Engineer: The target is [ribosomal protein bS18]-alanine N-acetyltransferase from Acholeplasma.

Target sequence: MIIKASKEYIKKIIEIELDALGHTLGESFFELEMDNPFSRIYLYEKDNEFVGYISLRIVDEKAELLNFGVKKLYQNQGIGQKIFSFVLEELKKEKVKTLILEVRSKNHTAIHFYQKFGGKKIHELKNYYGDDDAHIYLLEVK

Starting minibinder: SEEREIKKEARAYKREMRKEAKAKLKELKADPKYKSDVDIYGALYEVIGNEINKDLREMFGGRMPPADLNKLVRAINRNVFLFVDSDKDLD

Computed backbone of the complex, before any changes:
Amino acid sequence: MIIKASKEYIKKIIEIELDALGHTLGESFFELEMDNPFSRIYLYEKDNEFVGYISLRIVDEKAELLNFGVKKLYQNQGIGQKIFSFVLEELKKEKVKTLILEVRSKNHTAIHFYQKFGGKKIHELKNYYGDDDAHIYLLEVK
Amino acid sequence: SEEREIKKEARAYKREMRKEAKAKLKELKADPKYKSDVDIYGALYEVIGNEINKDLREMFGGRMPPADLNKLVRAINRNVFLFVDSDKDLD
């Protein structure tokens, strides 16, 4: 079940980020981001637990993915696909045409996932993460 | 304070790079060589994205923790590209 996040869920988002990604944007970031009118943040609930989330921003006809994660125990169960498909439908409703995202060059699982949804690599940024390069993907919202 | 001065410099830099990115995007959209959003935004990232990454690390390297610098680079890059062809602004 997917819900729109609010400030009461910030600590749950951080738990997901730490479990899934090994780092977090942090409580201070989300306090401000929840007040950002361009922000869209959704949580996925399973077994009375929030196990996945996605954070993105929309300006006019473009969207940018900020973070996306599913807790390790719940990975490889189609949850990531359910979250991403939901977001693509929300983007379509808002008449967004393109979704841009960045992914670590070493994250082959995520790269394959985005390619499956029709994402195309448009560039690489050296040392973008400090310890890794970024691949920049563009996905058309159809 | 040093933190306040960094924020001021970063905001000024972000504003200038958005201006440069808008100008470059207009040039790319007018060039018949670039026929798709993949080609246009790929070229834009090549010029503007690499410049942002390089400039911010030169400007703020040694003035903040490396993890915070990485976050700043990503934040400015994202803002410049997301707002490049819009009248809207986050700040």
């Amino acid at each position: 079940m997917i819900i729109k996040a609010s400030k009461e869920y910030i600590k749950k988002i951080i738990e997901i980020e730490l479990d899934a990604l090994g780092h977090t944007l942090g409580e201070s970031f989300f306090e401000l981001e929840m007040d950002n009118p361009f922000s869209r943040i959704y949580l996925y609930e399973k077994d009375n637990e929030f196990v996945g989330y996605i954070s993105l921003r929309i300006v006019d006809e473009k969207a940018e993915l900020l973070n996306f994660g599913v807790k390790k125990l719940y990975q490889n169960q189609g949850i990531g696909q359910k979250i991403f498909s939901f977001v693509l439908e929300e983007l379509k409703k808002e008449k967004v045409k393109t979704l841009i995202l960045e992914v670590r060059s070493k994250n082959h699982t995520a790269i394959h996932f985005y390619q499956k949804f029709g994402g195309k690599k448009i560039h690489e940024l050296k040392n973008y993460y400090g310890d890794d390069d970024a691949h920049i993907y563009l996905l058309e919202v159809k | 304070s040093e933190e306040r001065e960094i924020k001021k410099e970063a905001r000024a830099y972000k504003r200038e790079m958005r201006k440069e990115a808008k100008a470059k995007l207009k040039e790319l959209k007018a060039d018949p060589k670039y026929k798709s959003d993949v080609d246009i935004y790929g070229a834009l990232y090549e010029v503007i994205g690499n410049e942002i990454n390089k400039d911010l690390r030169e400007m703020f390297g040694g003035r903040m923790p490396p993890a915070d610098l990485n976050k700043l680079v990503r934040a400015i890059n994202r803002n410049v590209f997301l707002f490049v062809d819009s009248d809207k602004d986050l700040d």

Analyst: All structures and binding effects here are computed rather than measured.

Engineer: What happens if we change the binder's valine 84 to aspartate, in helix 3?

Analyst: That is predicted to impair binding. Val84 only grazes the target's Lys62, and aspartate finds no stable partner despite its complementary charge. In the adjoining binder loop, Ser86 and Lys88 lose their bonds to target Asp60, and Lys88 leaves target Phe38. The new charge may unsettle that loop, and we keep the starting design.

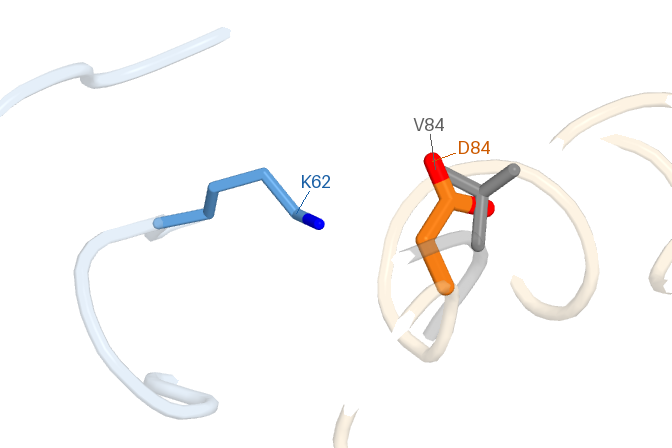
Valine 84 to aspartate near target Lys62, with the old side chain gray, the new one orange and target residues blue. Dashes in these pictures mark polar contacts in a single prediction; the text follows the consensus of the predictions, so the two can differ.

Engineer: What about valine 38 to isoleucine in helix 2, with asparagine 70 to glutamine, asparagine 77 to arginine and phenylalanine 81 to methionine in helix 3?

Analyst: Together they are predicted to impair binding, so none stays. Arg77 gains a salt bridge to target Glu102, Ile38 trades target Ile122 for Glu140, and Gln70 shifts from target Tyr129 to Tyr128. Position 81 remains peripheral. Meanwhile, the binder's Asn53 and Arg57 lose their hydrogen bonds to the target backbone from Lys126 to Tyr128. That could outweigh the salt bridge, though no single edit can be blamed.

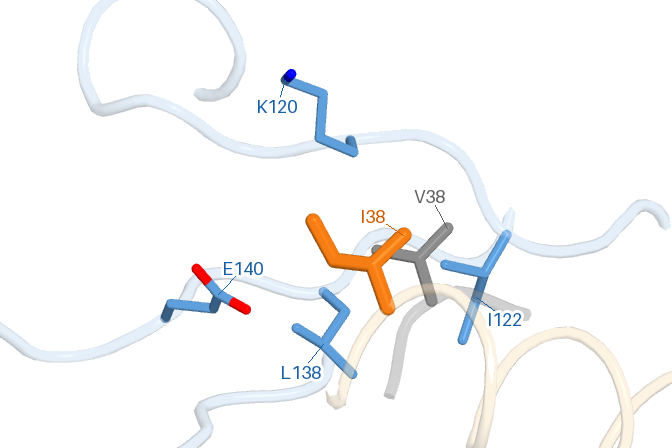
Valine 38 to isoleucine, with target Lys120, Ile122, Leu138 and Glu140.

Engineer: And aspartate 37 to lysine, in helix 2?

Analyst: This edit is predicted to improve binding, and it gives the best design so far. Aspartate hardly reaches the target's Thr98 and Leu138, whereas the longer lysine rests against Thr98. Reach may be the benefit, but the contacts explain it only partly, since binder Arg74 also loses its salt bridge to target Glu102.

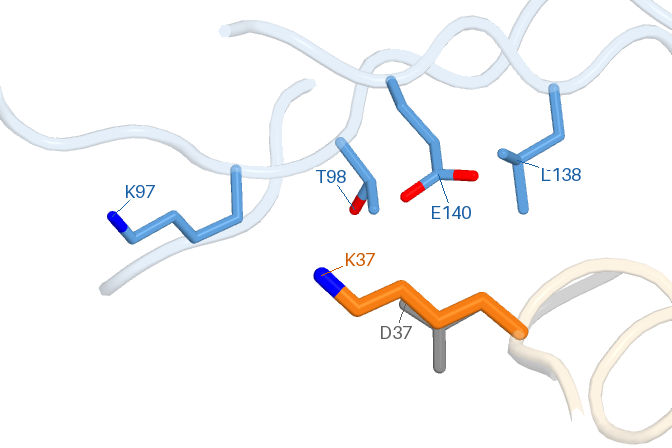
Aspartate 37 to lysine beside the target's Lys97, Thr98, Leu138 and Glu140.

Engineer: With Lys37 in place, how does asparagine 50 to leucine fare, along the same helix?

Analyst: Leucine is predicted to impair binding. Asn50 hydrogen bonds to target His123, while leucine has no polar group to offer and merely brushes His123 and its neighbour Leu125. The site seems to prefer a polar partner, so asparagine stays.

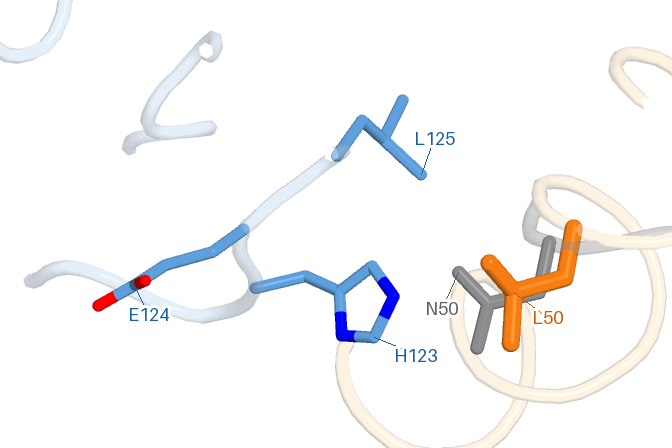
Asparagine 50 to leucine, with target His123, Glu124 and Leu125.

Engineer: What does tyrosine 41 to glycine do, also in helix 2?

Analyst: It is predicted to impair binding and is dropped. The tyrosine ring lies against target Leu138, and glycine leaves only a faint contact with target Ile122. Lost hydrophobic packing is a likely cause, and glycine's flexibility may also weaken the helix.

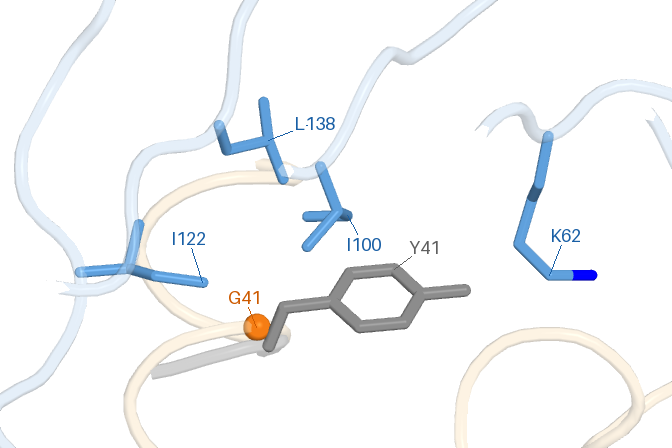
Tyrosine 41 to glycine among target Lys62, Ile100, Ile122 and Leu138.

Engineer: A turn further on, what about tyrosine 45 to tryptophan?

Analyst: The larger ring is predicted to impair binding. Tyr45 sits against the target's Ile100, Ile122, His123 and Ile136, and tryptophan exchanges Ile100 for Leu125. Over in helix 3, binder Asn77 and Arg78 lose hydrogen bonds to target Tyr128 and the Leu66 backbone, respectively. The extra bulk may change how both helices sit, so we keep tyrosine.

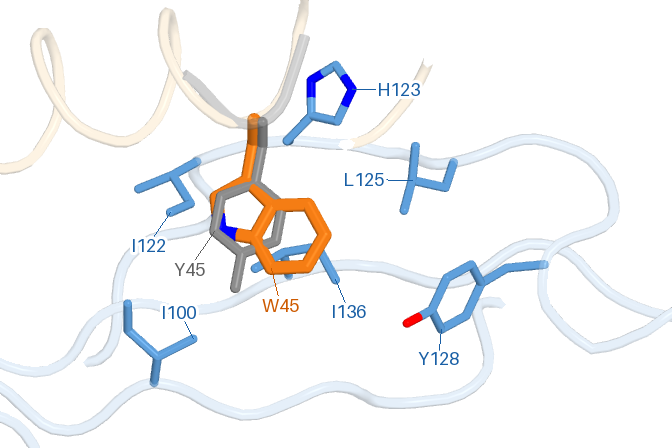
Tyrosine 45 to tryptophan, with target Ile100, Ile122, His123, Leu125 and Ile136.

Engineer: How about asparagine 70 to valine, in helix 3?

Analyst: Valine is predicted to improve binding. It gives up asparagine's hydrogen bond to the backbone of target Tyr129 but still nestles against that residue. Binder Arg74 recovers its salt bridge to target Glu102, although binder Glu46 loses a hydrogen bond to target His123. A nonpolar side chain may suit the tyrosine because it is cheaper to remove from water than an amide. Val70 joins Lys37 in the best design so far.

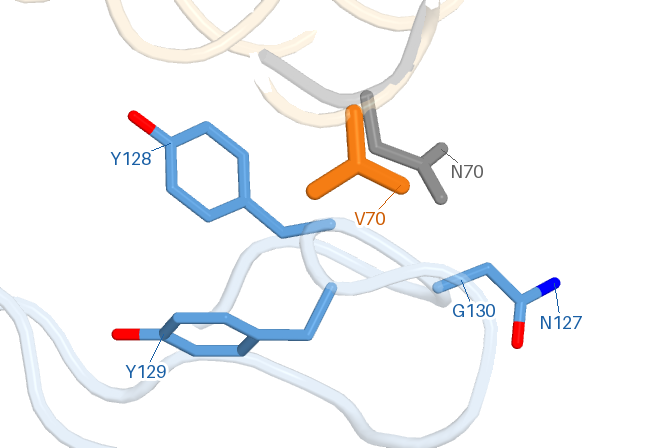
Asparagine 70 to valine beside target Asn127, Tyr128, Tyr129 and Gly130.

Engineer: Suppose we combine the binder's arginine 57 to alanine, in helix 2, with asparagine 77 to histidine, leucine 82 to alanine and phenylalanine 83 to threonine, in helix 3.

Analyst: That variant is predicted to impair binding severely and is discarded. It has no reliable placement on the target, so only the old contacts are informative. Binder Arg57 hydrogen bonds to the backbone of target Asn127 and Tyr128, and binder Asn77 also bonds to that tyrosine. Leu82 and Phe83 between them cover the target's Phe38, Arg57 and Val59. Several anchors probably go at once, and their shares cannot be separated.

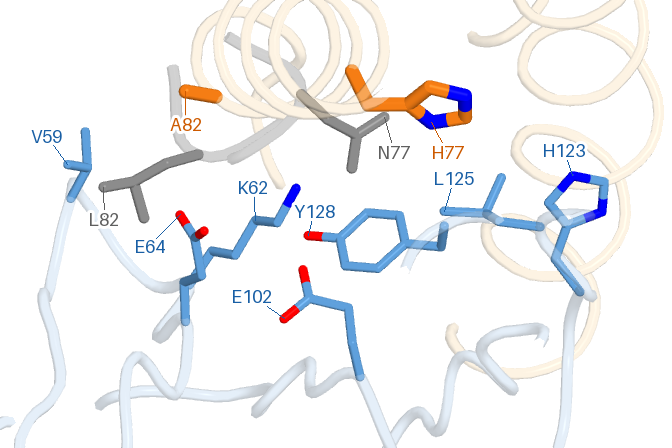
Leucine 82 to alanine and asparagine 77 to histidine, with target residues including Val59, Glu64 and Tyr128.

Engineer: Within helix 3, what of arginine 74 to histidine, phenylalanine 81 to asparagine, leucine 82 to valine and phenylalanine 83 to leucine?

Analyst: These too are predicted to impair binding greatly, and the model cannot settle on a bound arrangement. Arg74 pairs with target Glu102 and lies along target Tyr128 and Tyr129, a role that shorter, mostly neutral histidine is unlikely to fill. Phe81 makes a backbone hydrogen bond to target Lys62, and smaller residues at 82 and 83 may cover target Val59 less well. Any of the edits could contribute, and none is kept.

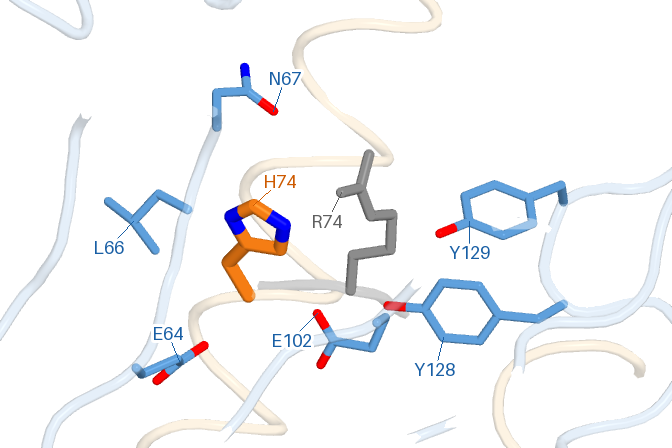
Arginine 74 to histidine, with target Leu66, Asn67, Glu102, Tyr128 and Tyr129.

Engineer: What does asparagine 77 to methionine do?

Analyst: It is predicted to impair binding sharply, so Asn77 remains. Asparagine both touches and hydrogen bonds to target Tyr128, whereas methionine moves onto target Leu125. In helix 2, binder Val38 leaves target Lys120 and Ile122, and binder Tyr41 leaves target Leu138. Both find other partners, suggesting that the binder shifts on the surface.

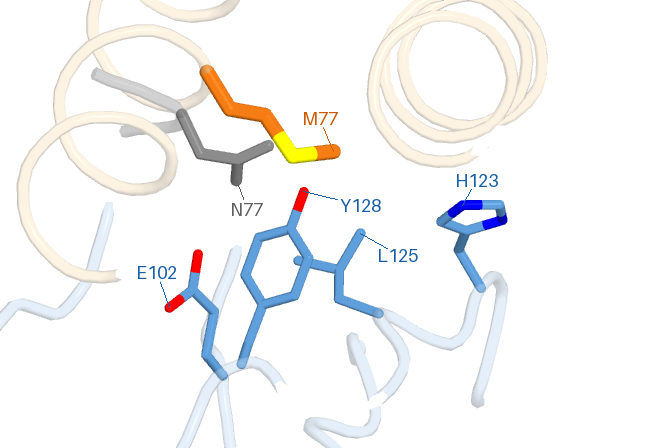
Asparagine 77 to methionine near target Glu102, His123, Leu125 and Tyr128.

Engineer: And asparagine 50 to aspartate, alanine 67 to aspartate, asparagine 77 to methionine and arginine 78 to lysine together?

Analyst: The combination is predicted to improve binding and becomes the best design so far. Asp50 keeps the hydrogen bond to target His123 and adds packing there, while position 67, in helix 3, has no lasting contact before or after. Lys78 preserves the salt bridge to target Glu102, and its hydrogen bond moves along the target backbone from Leu66 to Leu65. Binder Arg74 takes up the bond to Leu66.

Met77 now lies against target Tyr128. Since methionine alone does so poorly, the accompanying edits apparently accommodate it, though we cannot say which is responsible.

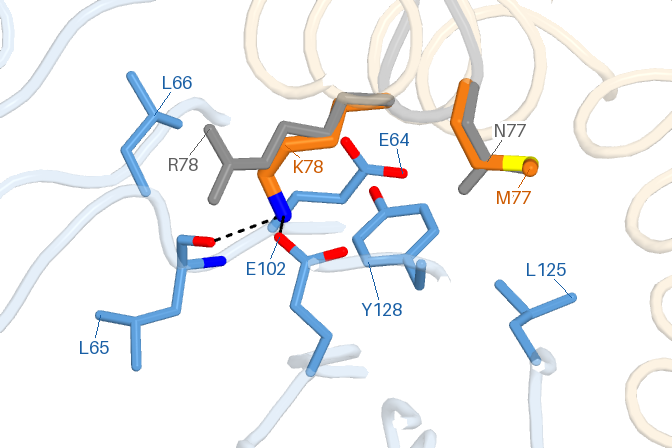
Arginine 78 to lysine and asparagine 77 to methionine, with target Leu65, Leu66, Glu102 and Tyr128.

Engineer: From there, what about aspartate 50 to tyrosine, valine 70 to asparagine, lysine 78 to arginine and leucine 82 to glutamate?

Analyst: This set is predicted to impair binding heavily and is not carried forward. Tyr50 loses the bond to target His123, while Asn70 and Arg78 resume their earlier contacts. Glu82 forms a salt bridge with the target's Arg57 but also puts negative charge beside its Glu64, where leucine simply packs. Repulsion is plausible, although the variant does not isolate it.

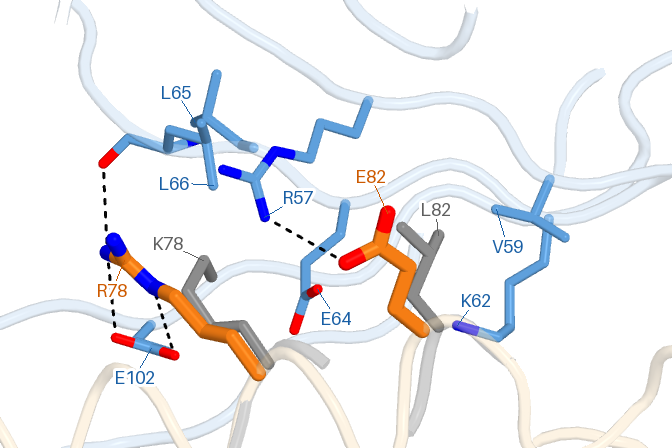
Leucine 82 to glutamate and lysine 78 to arginine, with target Arg57, Val59, Glu64, Leu66 and Glu102.

Engineer: How does lysine 71 to glutamine compare, in helix 3?

Analyst: Predicted binding is about the same. Lysine only skims target Thr24, and glutamine skims that residue and adjacent Leu25. The charge seems to matter little at this edge, and Lys71 stays.

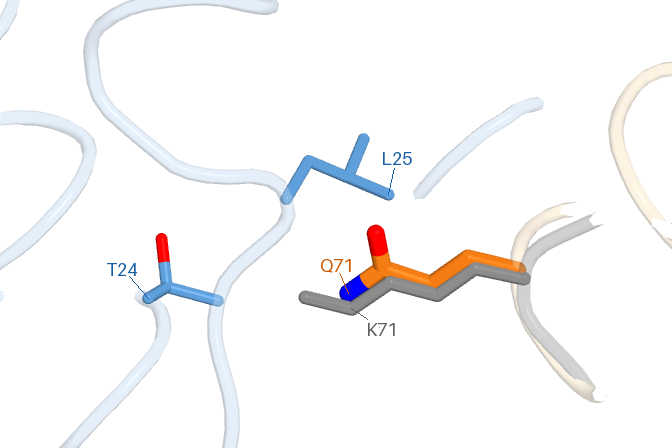
Lysine 71 to glutamine near target Thr24 and Leu25.

Engineer: And valine 70 to isoleucine?

Analyst: That is predicted to leave binding essentially unchanged. Isoleucine keeps the contact with target Tyr129 and extends to Gly130 beside it. Valine apparently supplies the useful packing already, so it remains.

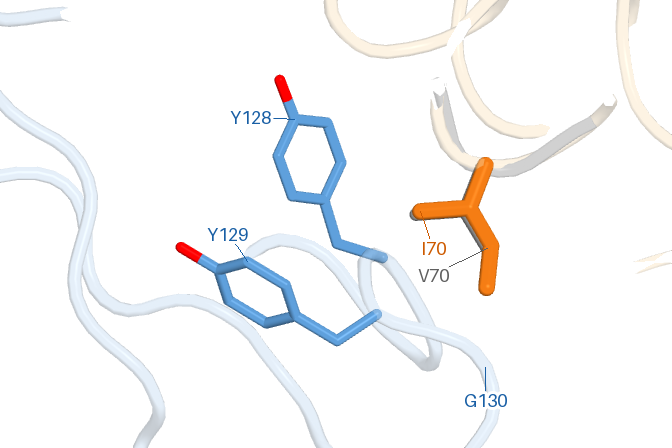
Valine 70 to isoleucine, with target Tyr128, Tyr129 and Gly130.

Engineer: In the binder's terminal loop, what about leucine 90 to isoleucine?

Analyst: No clear change in binding is predicted, and leucine is retained. It touches target Asn36 and Phe38, while isoleucine keeps only Phe38. The Asn36 contact may therefore contribute little.

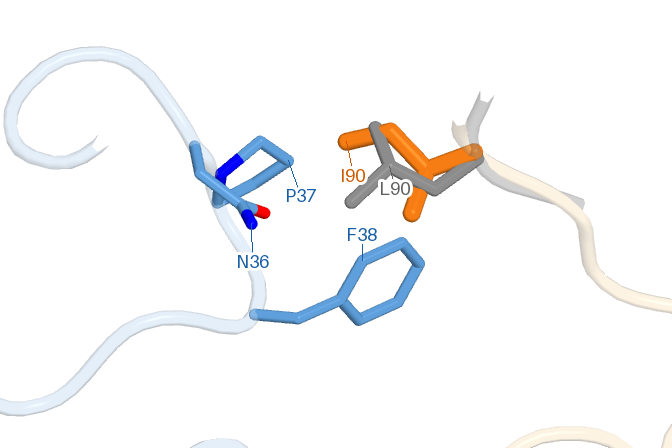
Leucine 90 to isoleucine beside target Asn36, Pro37 and Phe38.

Engineer: What happens with leucine 82 to phenylalanine?

Analyst: Phenylalanine is predicted to impair binding. It keeps leucine's packing partners and adds target Phe38 and Ile58, but loses the backbone hydrogen bond to target Glu64. Binder Arg74 and Lys78 also lose their bonds to the target backbone at Leu66 and Leu65. The ring may gain its wider contact by nudging helix 3 out of position, so Leu82 stays.

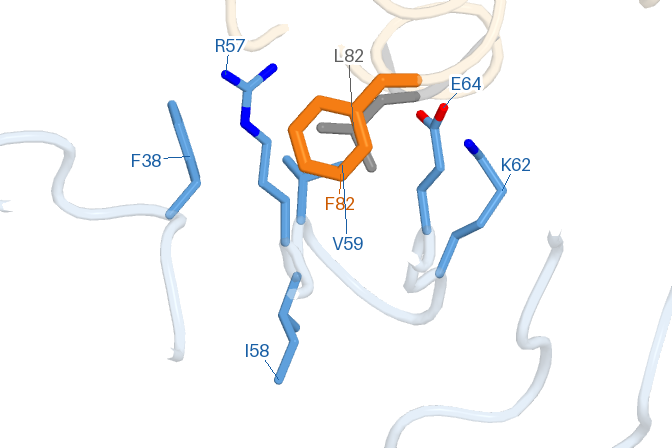
Leucine 82 to phenylalanine among target Phe38, Arg57, Ile58, Val59 and Glu64.

Engineer: Which design is best overall, and what does this target want?

Analyst: The best carries Lys37, Asp50, Asp67, Val70, Met77 and Lys78, which together are predicted to improve binding greatly over the start.

Final sequence: SEEREIKKEARAYKREMRKEAKAKLKELKADPKYKSKVDIYGALYEVIGDEINKDLREMFGGRMPPDDLVKLVRAIMKNVFLFVDSDKDLD

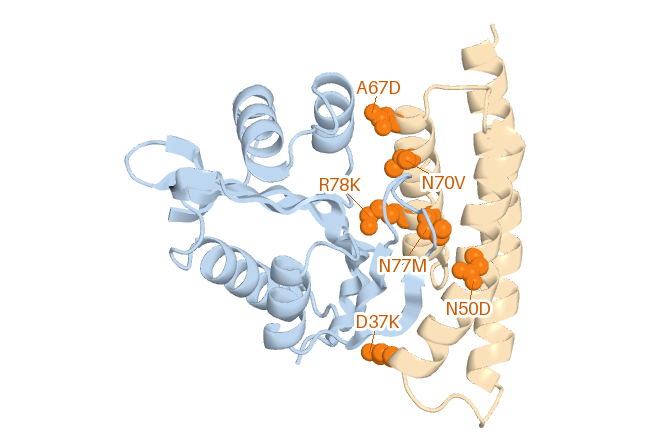
The final complex, with the target pale blue, the binder pale orange and side chains that differ from the start as orange spheres.

Analyst: Along binder helix 2, the predictions favor Val38, Tyr41 and Tyr45 over the target's hydrophobic strand surface around Ile100, Ile122 and Leu138. They also favor lysine at 37 near target Thr98 and a small hydrogen-bonding residue at 50 facing target His123. Binder Asn53 and Arg57 hold the target's loop backbone from Lys126 to Tyr128.

Along helix 3, they favor valine or isoleucine at 70 against target Tyr129, and positive side chains at 74 and 78 for target Glu102. Position 77 should meet target Tyr128, with methionine favored only alongside its companion edits. Leu82 and Phe83 cover target Val59, and the binder's Ser86 and Lys88 engage target Asp60.

The predictions argue against glycine at 41, leucine at 50, aspartate at 84 and extra bulk at 45 or 82, as well as trimming several anchors together. Added contact tends not to pay when hydrogen bonds to the target's backbone are lost elsewhere.